# Mutating a nanobody against ribosome-binding factor A

The target was ribosome-binding factor A from an Actinomycetota bacterium.

Target sequence: MSVPRQRQRRANEAIREVVGGALLTELSDPRLQMVTVTAVEASPDLGRAKVYWTVLDPGKAEAAASGLEAARGVLQGKVGRALRSRNTPHLVFVRDVLQDRARRLTALIDEVAPADEPPAGGDA

Starting nanobody (numbered sequentially, not by an antibody scheme): EVQLVESGGGQVETGGSLRLSCQASGSIHKIFMFAWFRQRPGKEREFVATINLKIPFATYGSSVKGRFTISRDNAKSTVYLQMNSLKPEDTAVYYCYAQMLFPNSWGQGTQVTVSS

All structures and effects on binding described here were computed, not measured.

## The CDR loops along target R16 to Q33

The first mutation was L101F, with which the binder ended up binding worse in the prediction. In CDR3, L101 had rested against target E17 and G20, with a hydrogen bond from its backbone to target R16. A rigid ring may fit poorly against that helix, but the variant could not be placed reliably enough to tell. The starting design remained the template, meaning the best design so far, on which each new variant was built.

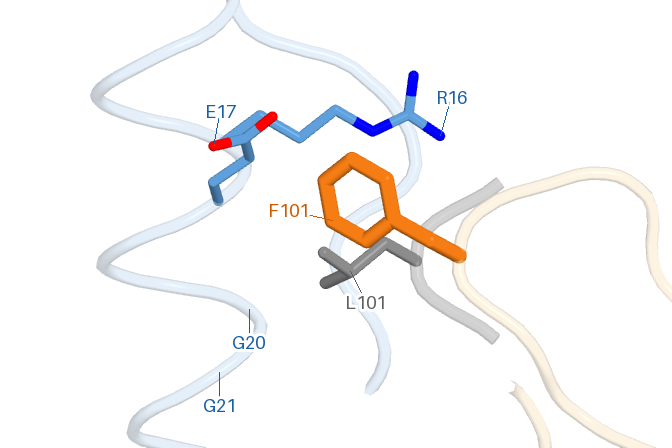
L101F beside target R16, E17, G20 and G21, with the old side chain gray, the new one orange and target residues blue. Throughout, dashed lines are the polar contacts of just the one model drawn; the text follows the consensus of the predictions, so the two can differ.

Swapping in N52D left a weaker predicted binder. The CDR2 asparagine had hydrogen-bonded to the backbone of target L24. Aspartate's side chain cannot normally donate a hydrogen bond to a carbonyl, which is a plausible cause, although the new binding mode was uncertain.

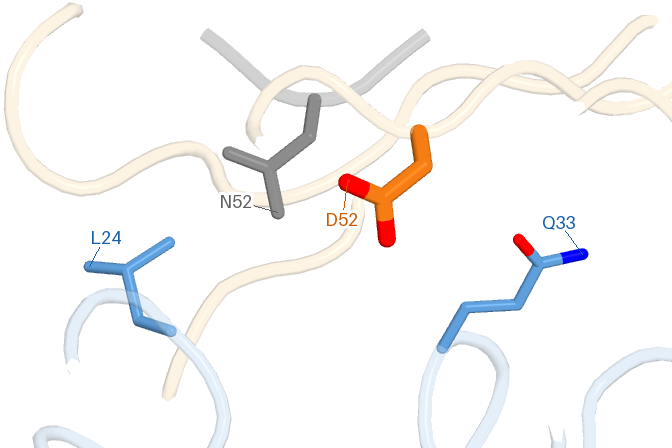
N52D near target L24 and Q33.

Next came F57I, which left modelled binding about where it was. Both side chains lay against target Q33, suggesting that this CDR2 contact did not require an aromatic ring. Binder T50 picked up target M34 while binder L101 lost target E17, and the template kept F57.

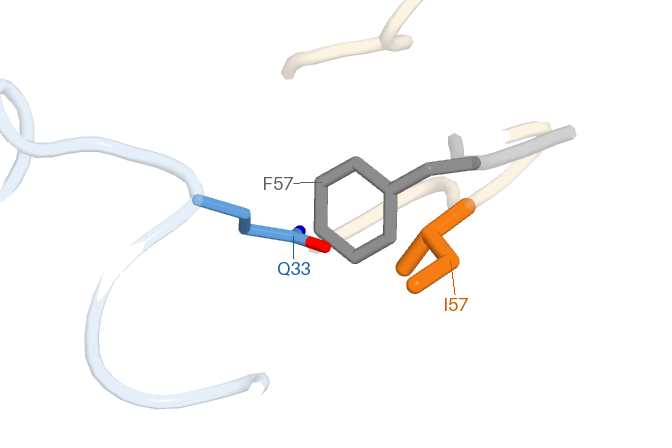
F57I beside target Q33.

As a result of M33E, predicted affinity was lost. The CDR1 methionine had only grazed target L24, Q33 and L56, and the variant gave no dependable structure. A negative charge may have been unwelcome so near those leucines.

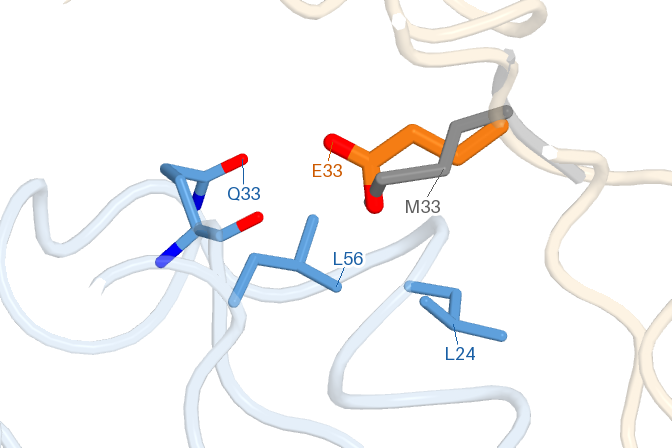
M33E laid onto the template's pose, with target L24, Q33 and L56.

According to the prediction, the F32L variant bound better than the template, and so replaced it. Leucine kept this CDR1 position against target L24 and T25, but the binder resettled, bringing its M33 onto target L56 and its I55 onto target T25 and E26. The smaller hydrophobic side chain probably let nearby residues sit closer.

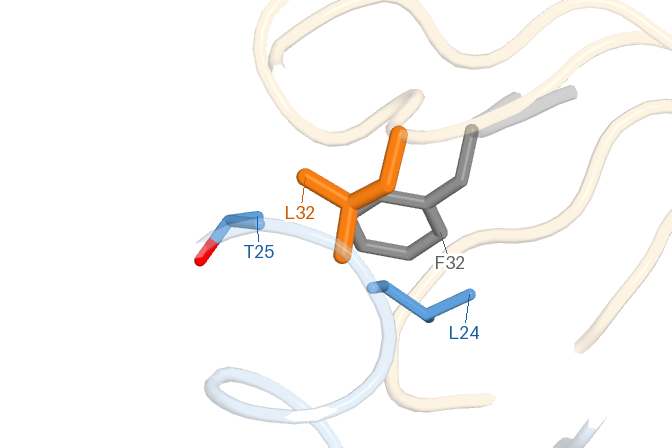
F32L beside target L24 and T25.

With I55F adopted, the target was expected to be held more weakly. The CDR2 isoleucine had touched target T25 and E26, and phenylalanine reached target L27 and S28 as well. The broader contact did not help, perhaps because a flat ring suited the end of this helix poorly.

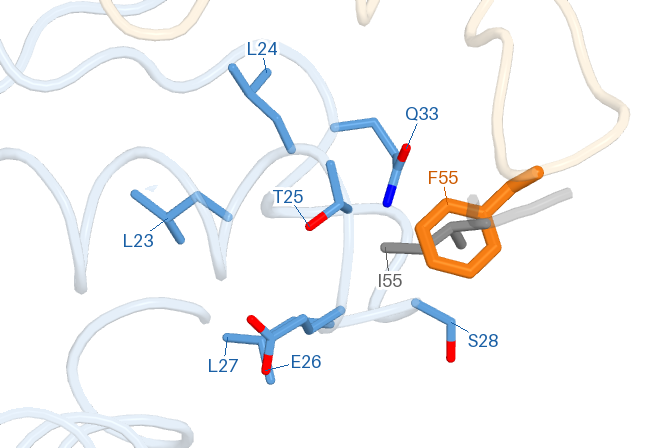
I55F alongside target L23 to S28 and Q33.

As for F102Y, the binder ended up with worse predicted binding. Either CDR3 ring leaned on target R16, but with tyrosine the binder moved and its I55 came away from target T25 and E26. The added hydroxyl seems to have been paid for in a different loop.

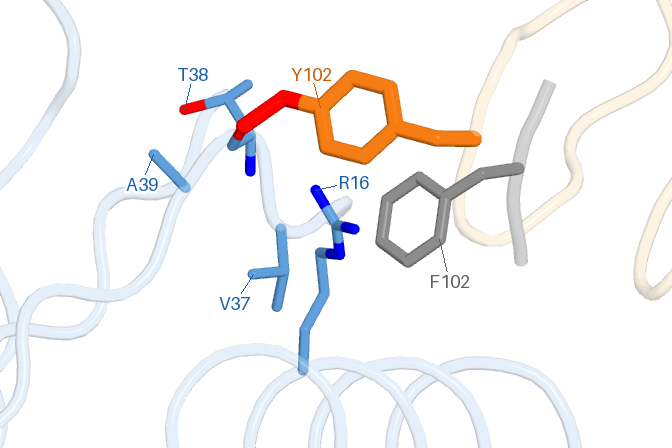
F102Y with target R16, V37, T38 and A39.

## CDR1 and CDR2 between target L24 and L56

Swapping in M33P+I55L+N104D left a far weaker predicted binder, with no trustworthy placement. In the template, M33 had touched target L24 and L56, I55 had met target T25 and E26, and CDR3's N104 had just brushed target E117. Proline restricts the backbone and could have distorted CDR1, but this variant could not assign blame to any one mutation.

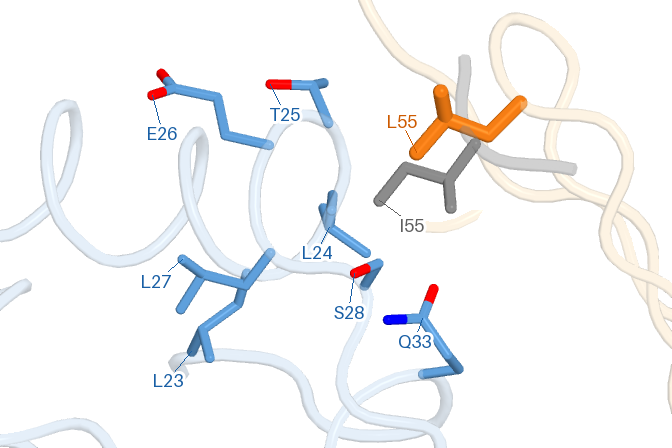
I55L from M33P+I55L+N104D, laid onto the template's pose near target L23 to S28 and Q33.

Then came A35F, which greatly worsened computed binding. The small CDR1 alanine had been only just within reach of target L56. Phenylalanine may have crowded that residue or the binder's own side chains, though no reliable complex emerged to show it.

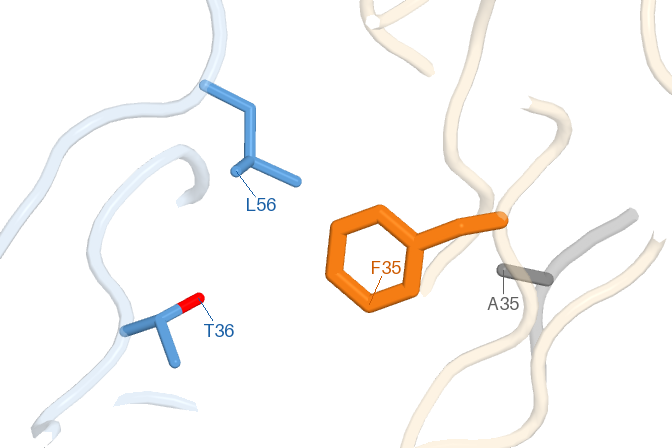
A35F near target T36 and L56.

As a result of F57N, modelled affinity dropped. Phenylalanine had rested on target Q33, whereas asparagine hardly reached it and the binder shifted. Since isoleucine had been tolerated earlier, the position probably needed some nonpolar bulk.

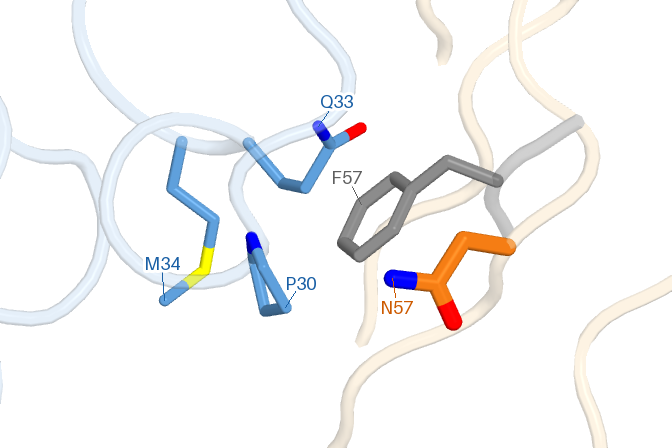
F57N with target P30, Q33 and M34.

According to the prediction, I55L on its own bound better than the template. Leucine kept the contacts with target T25 and E26, while a change of pose brought binder T50 against target M34. Moving the branch point away from the backbone may have eased the fit. The template now carried F32L+I55L, and suspicion for the earlier triple's loss fell on M33P, N104D or the combination.

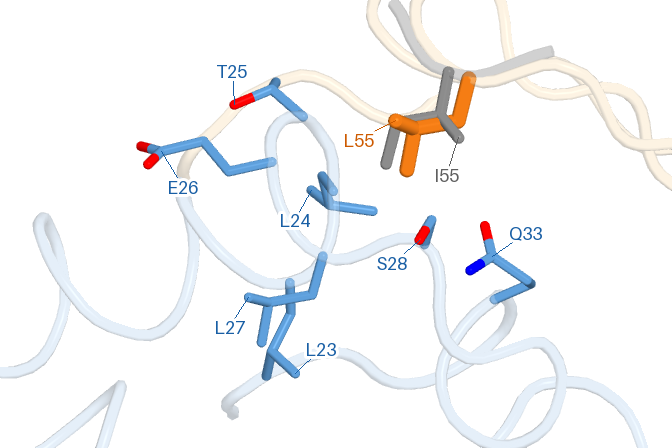
I55L alongside target L23 to S28 and Q33.

With L32A+Y97I+L101I adopted, the target was expected to be held far more weakly. Binder A32 kept target L24 but lost T25, and CDR3's I97 gave up the tyrosine's contact with target L56. Binder I101 sat more firmly on target E17, G20 and G21, which leucine had only skimmed in this template, and binder F102 gained target T38.

In the altered pose, however, binder M33 lost target L24 and L56, and binder F47 also lost target L56. The gains in CDR3 apparently could not repay the loss of hydrophobic packing, although no mutation's share was isolated.

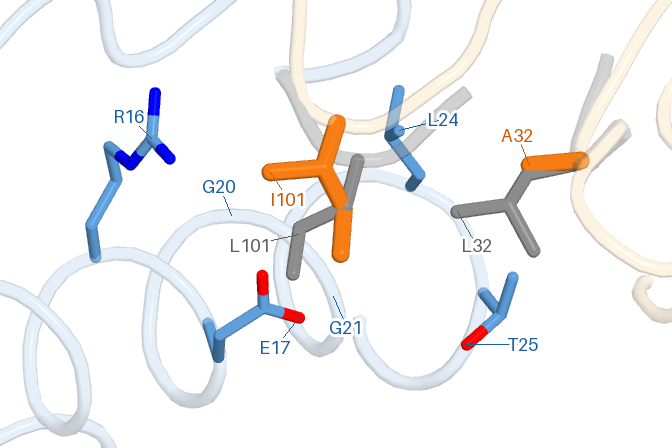
L101I and L32A, with the old binder laid onto the new pose, near target R16, E17, G20, G21, L24 and T25.

## Around target Q33 to T36

As for M33R+L53V+Q99E, the binder ended up binding better in the prediction, and all three mutations entered the template. R33 kept methionine's packing against target L24 and L56, and added hydrogen bonds to target T36 and the backbone of target Q33 and V35. Binder Q99 had touched target L24 and T36, whereas E99 let go of the former and hydrogen-bonded to the latter. Neither residue at binder position 53 made lasting contact, and binder T50 moved from target M34 to L56 as the pose adjusted.

Arginine looked well suited here, having a nonpolar stem for the leucines and a tip that donates hydrogen bonds. E99 may also have balanced its charge, but the gain could be credited only to the set.

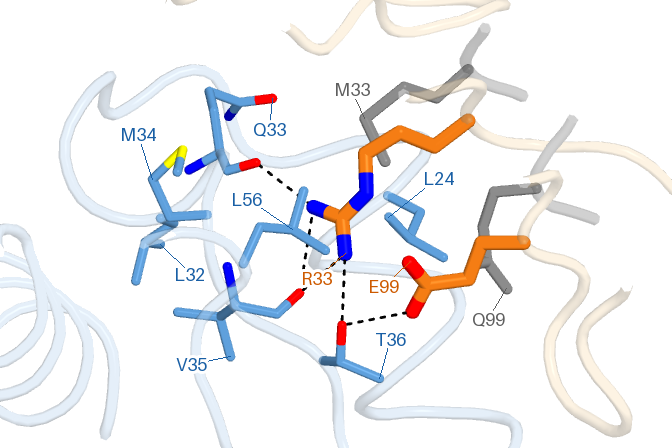
M33R and Q99E with target L24, Q33, V35, T36 and L56.

Swapping in N52K left a weaker binder in the model. Lysine traded asparagine's hydrogen bond to the target L24 backbone for bonds to target Q33 and the target L23 backbone, and lay against target L24 and Q33. Those contacts did not explain the loss, though partly burying a charge may have cost more than they returned.

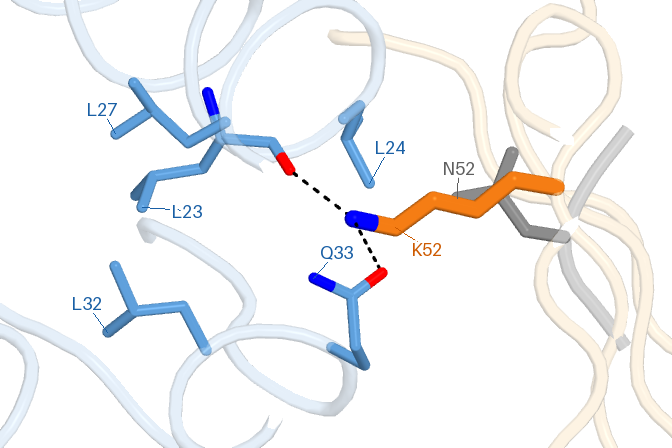
N52K among target L23, L24, L27 and Q33.

Next was R33Y, which sharply worsened predicted binding and left the binder's position unresolved. A stiff phenol ring presumably could not reproduce arginine's hydrogen bonds to target Q33, V35 and T36 while also fitting against target L24 and L56.

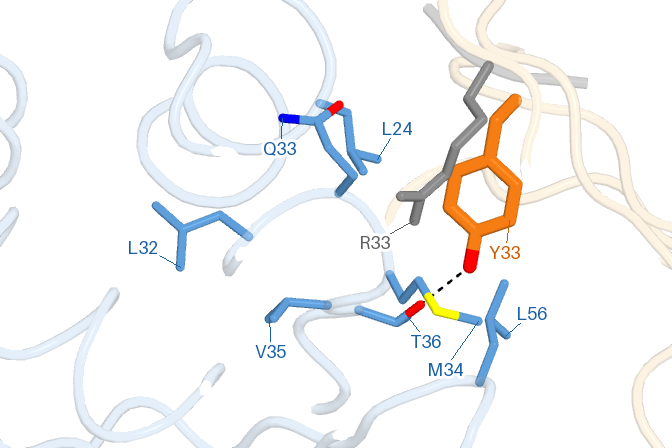
R33Y with target L24, Q33, V35, T36 and L56.

## CDR2 facing target T25, E26 and L56

As a result of L55F, computed affinity was lost. Phenylalanine again extended the contact from target T25 and E26 to L27 and S28. Having now trailed both isoleucine and leucine, the ring seemed a poor shape for this site.

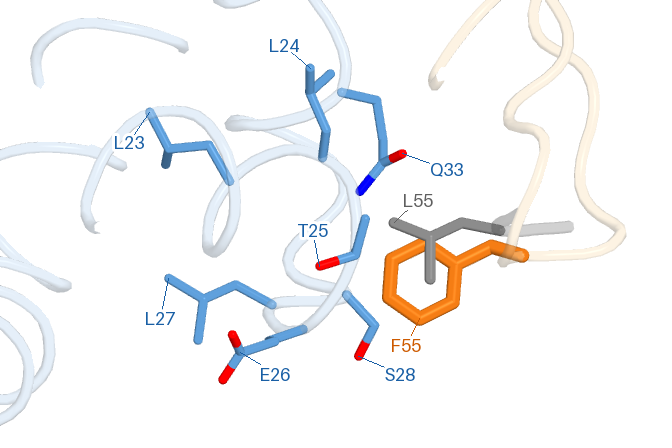
L55F alongside target L23 to S28 and Q33.

According to the prediction, the T50Y variant bound far worse than the template. Tyrosine kept threonine's contact with target L56, spread onto target Q33 and M34, and hydrogen-bonded to that glutamine. Meanwhile binder R33 lost target L56, so the large ring may have disturbed a more valuable arrangement beside it.

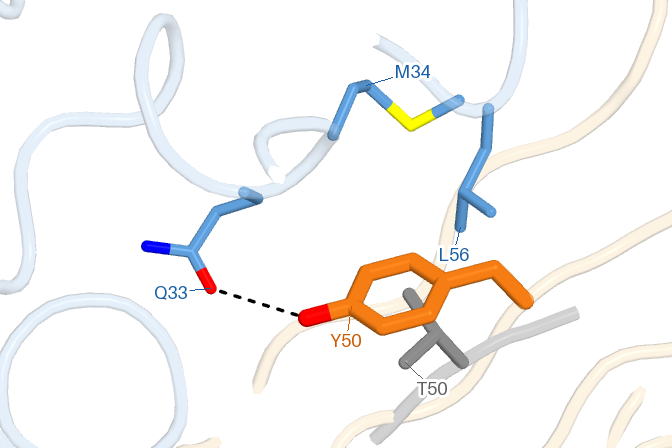
T50Y near target Q33, M34 and L56.

With L55A adopted, the target was expected to be held much more weakly. Alanine did not maintain leucine's contacts with target T25 and E26, and the binder moved. Its L32 lost target T25, its N52 lost the bond to the target L24 backbone, and its F57 lost a contact with target S28. Leucine had probably been bracing this whole edge of the interface.

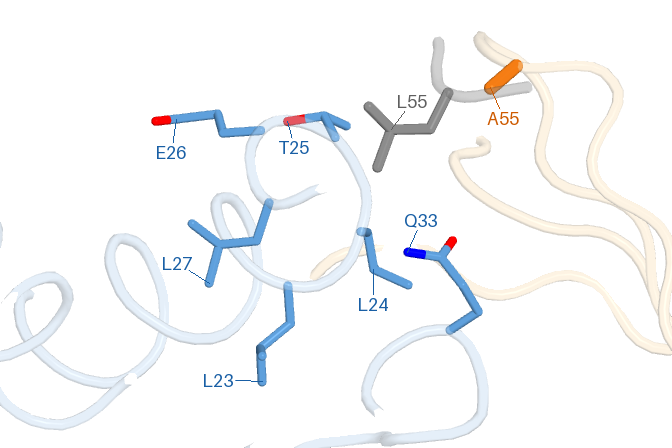
L55A alongside target L23 to L27 and Q33.

As for L55N, the binder ended up binding far worse in the model. Asparagine made no stable contact where leucine had met target T25 and E26. Binder N52 gained a hydrogen bond to target Q33, but binder F57 again lost target S28. Because asparagine is fairly close to leucine in shape, nonpolar character appeared to matter as well as size.

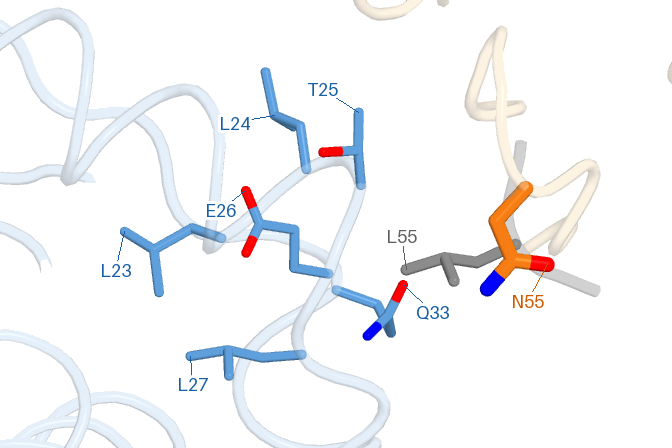
L55N alongside target L23 to L27 and Q33.

## The whole interface

The best design carried F32L+M33R+L53V+I55L+Q99E. It was predicted to bind far better than the starting nanobody, and its interface was modelled with confidence.

Final sequence: EVQLVESGGGQVETGGSLRLSCQASGSIHKILRFAWFRQRPGKEREFVATINVKLPFATYGSSVKGRFTISRDNAKSTVYLQMNSLKPEDTAVYYCYAEMLFPNSWGQGTQVTVSS

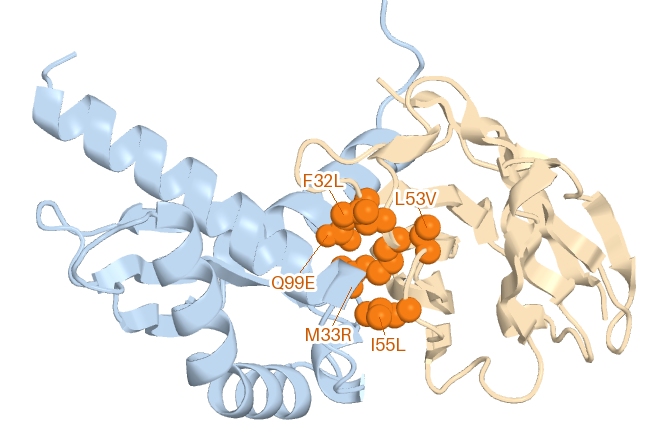
The final complex, with the target pale blue, the binder pale orange and the side chains that differ from the start as orange spheres.

Along target L24 to E26, the predictions favored medium-sized aliphatic side chains, with leucine at binder positions 32 and 55. Position 55 was especially selective, as isoleucine and phenylalanine did worse, and alanine and asparagine much worse. Nearby, the predictions preferred neutral N52 in the binder for bonding to the target backbone, and a sizeable nonpolar residue at binder position 57 against target Q33.

Around target Q33 to T36, they favored binder R33, which combined packing with hydrogen bonds, accompanied by E99, whose separate contribution was untested. Target L56 was covered by binder R33, F37, F47 and T50, and target M34 by binder F47 and T59. In CDR3, L101 and F102 lay along target R16, E17 and G20. The framework also made polar contacts that were never varied, including a salt bridge from binder E44 to target R104 and hydrogen bonds from binder Q39 and G42 to target E111.

In the binder, the predictions argued against the aromatic rings tried at positions 32, 33, 35, 50, 55 and 101, either charge at 52, glutamate at 33 and tyrosine at 102. Overall, they favored side chains that let their neighbors stay seated on target L24, T25 and L56 over those that simply touched more of the target.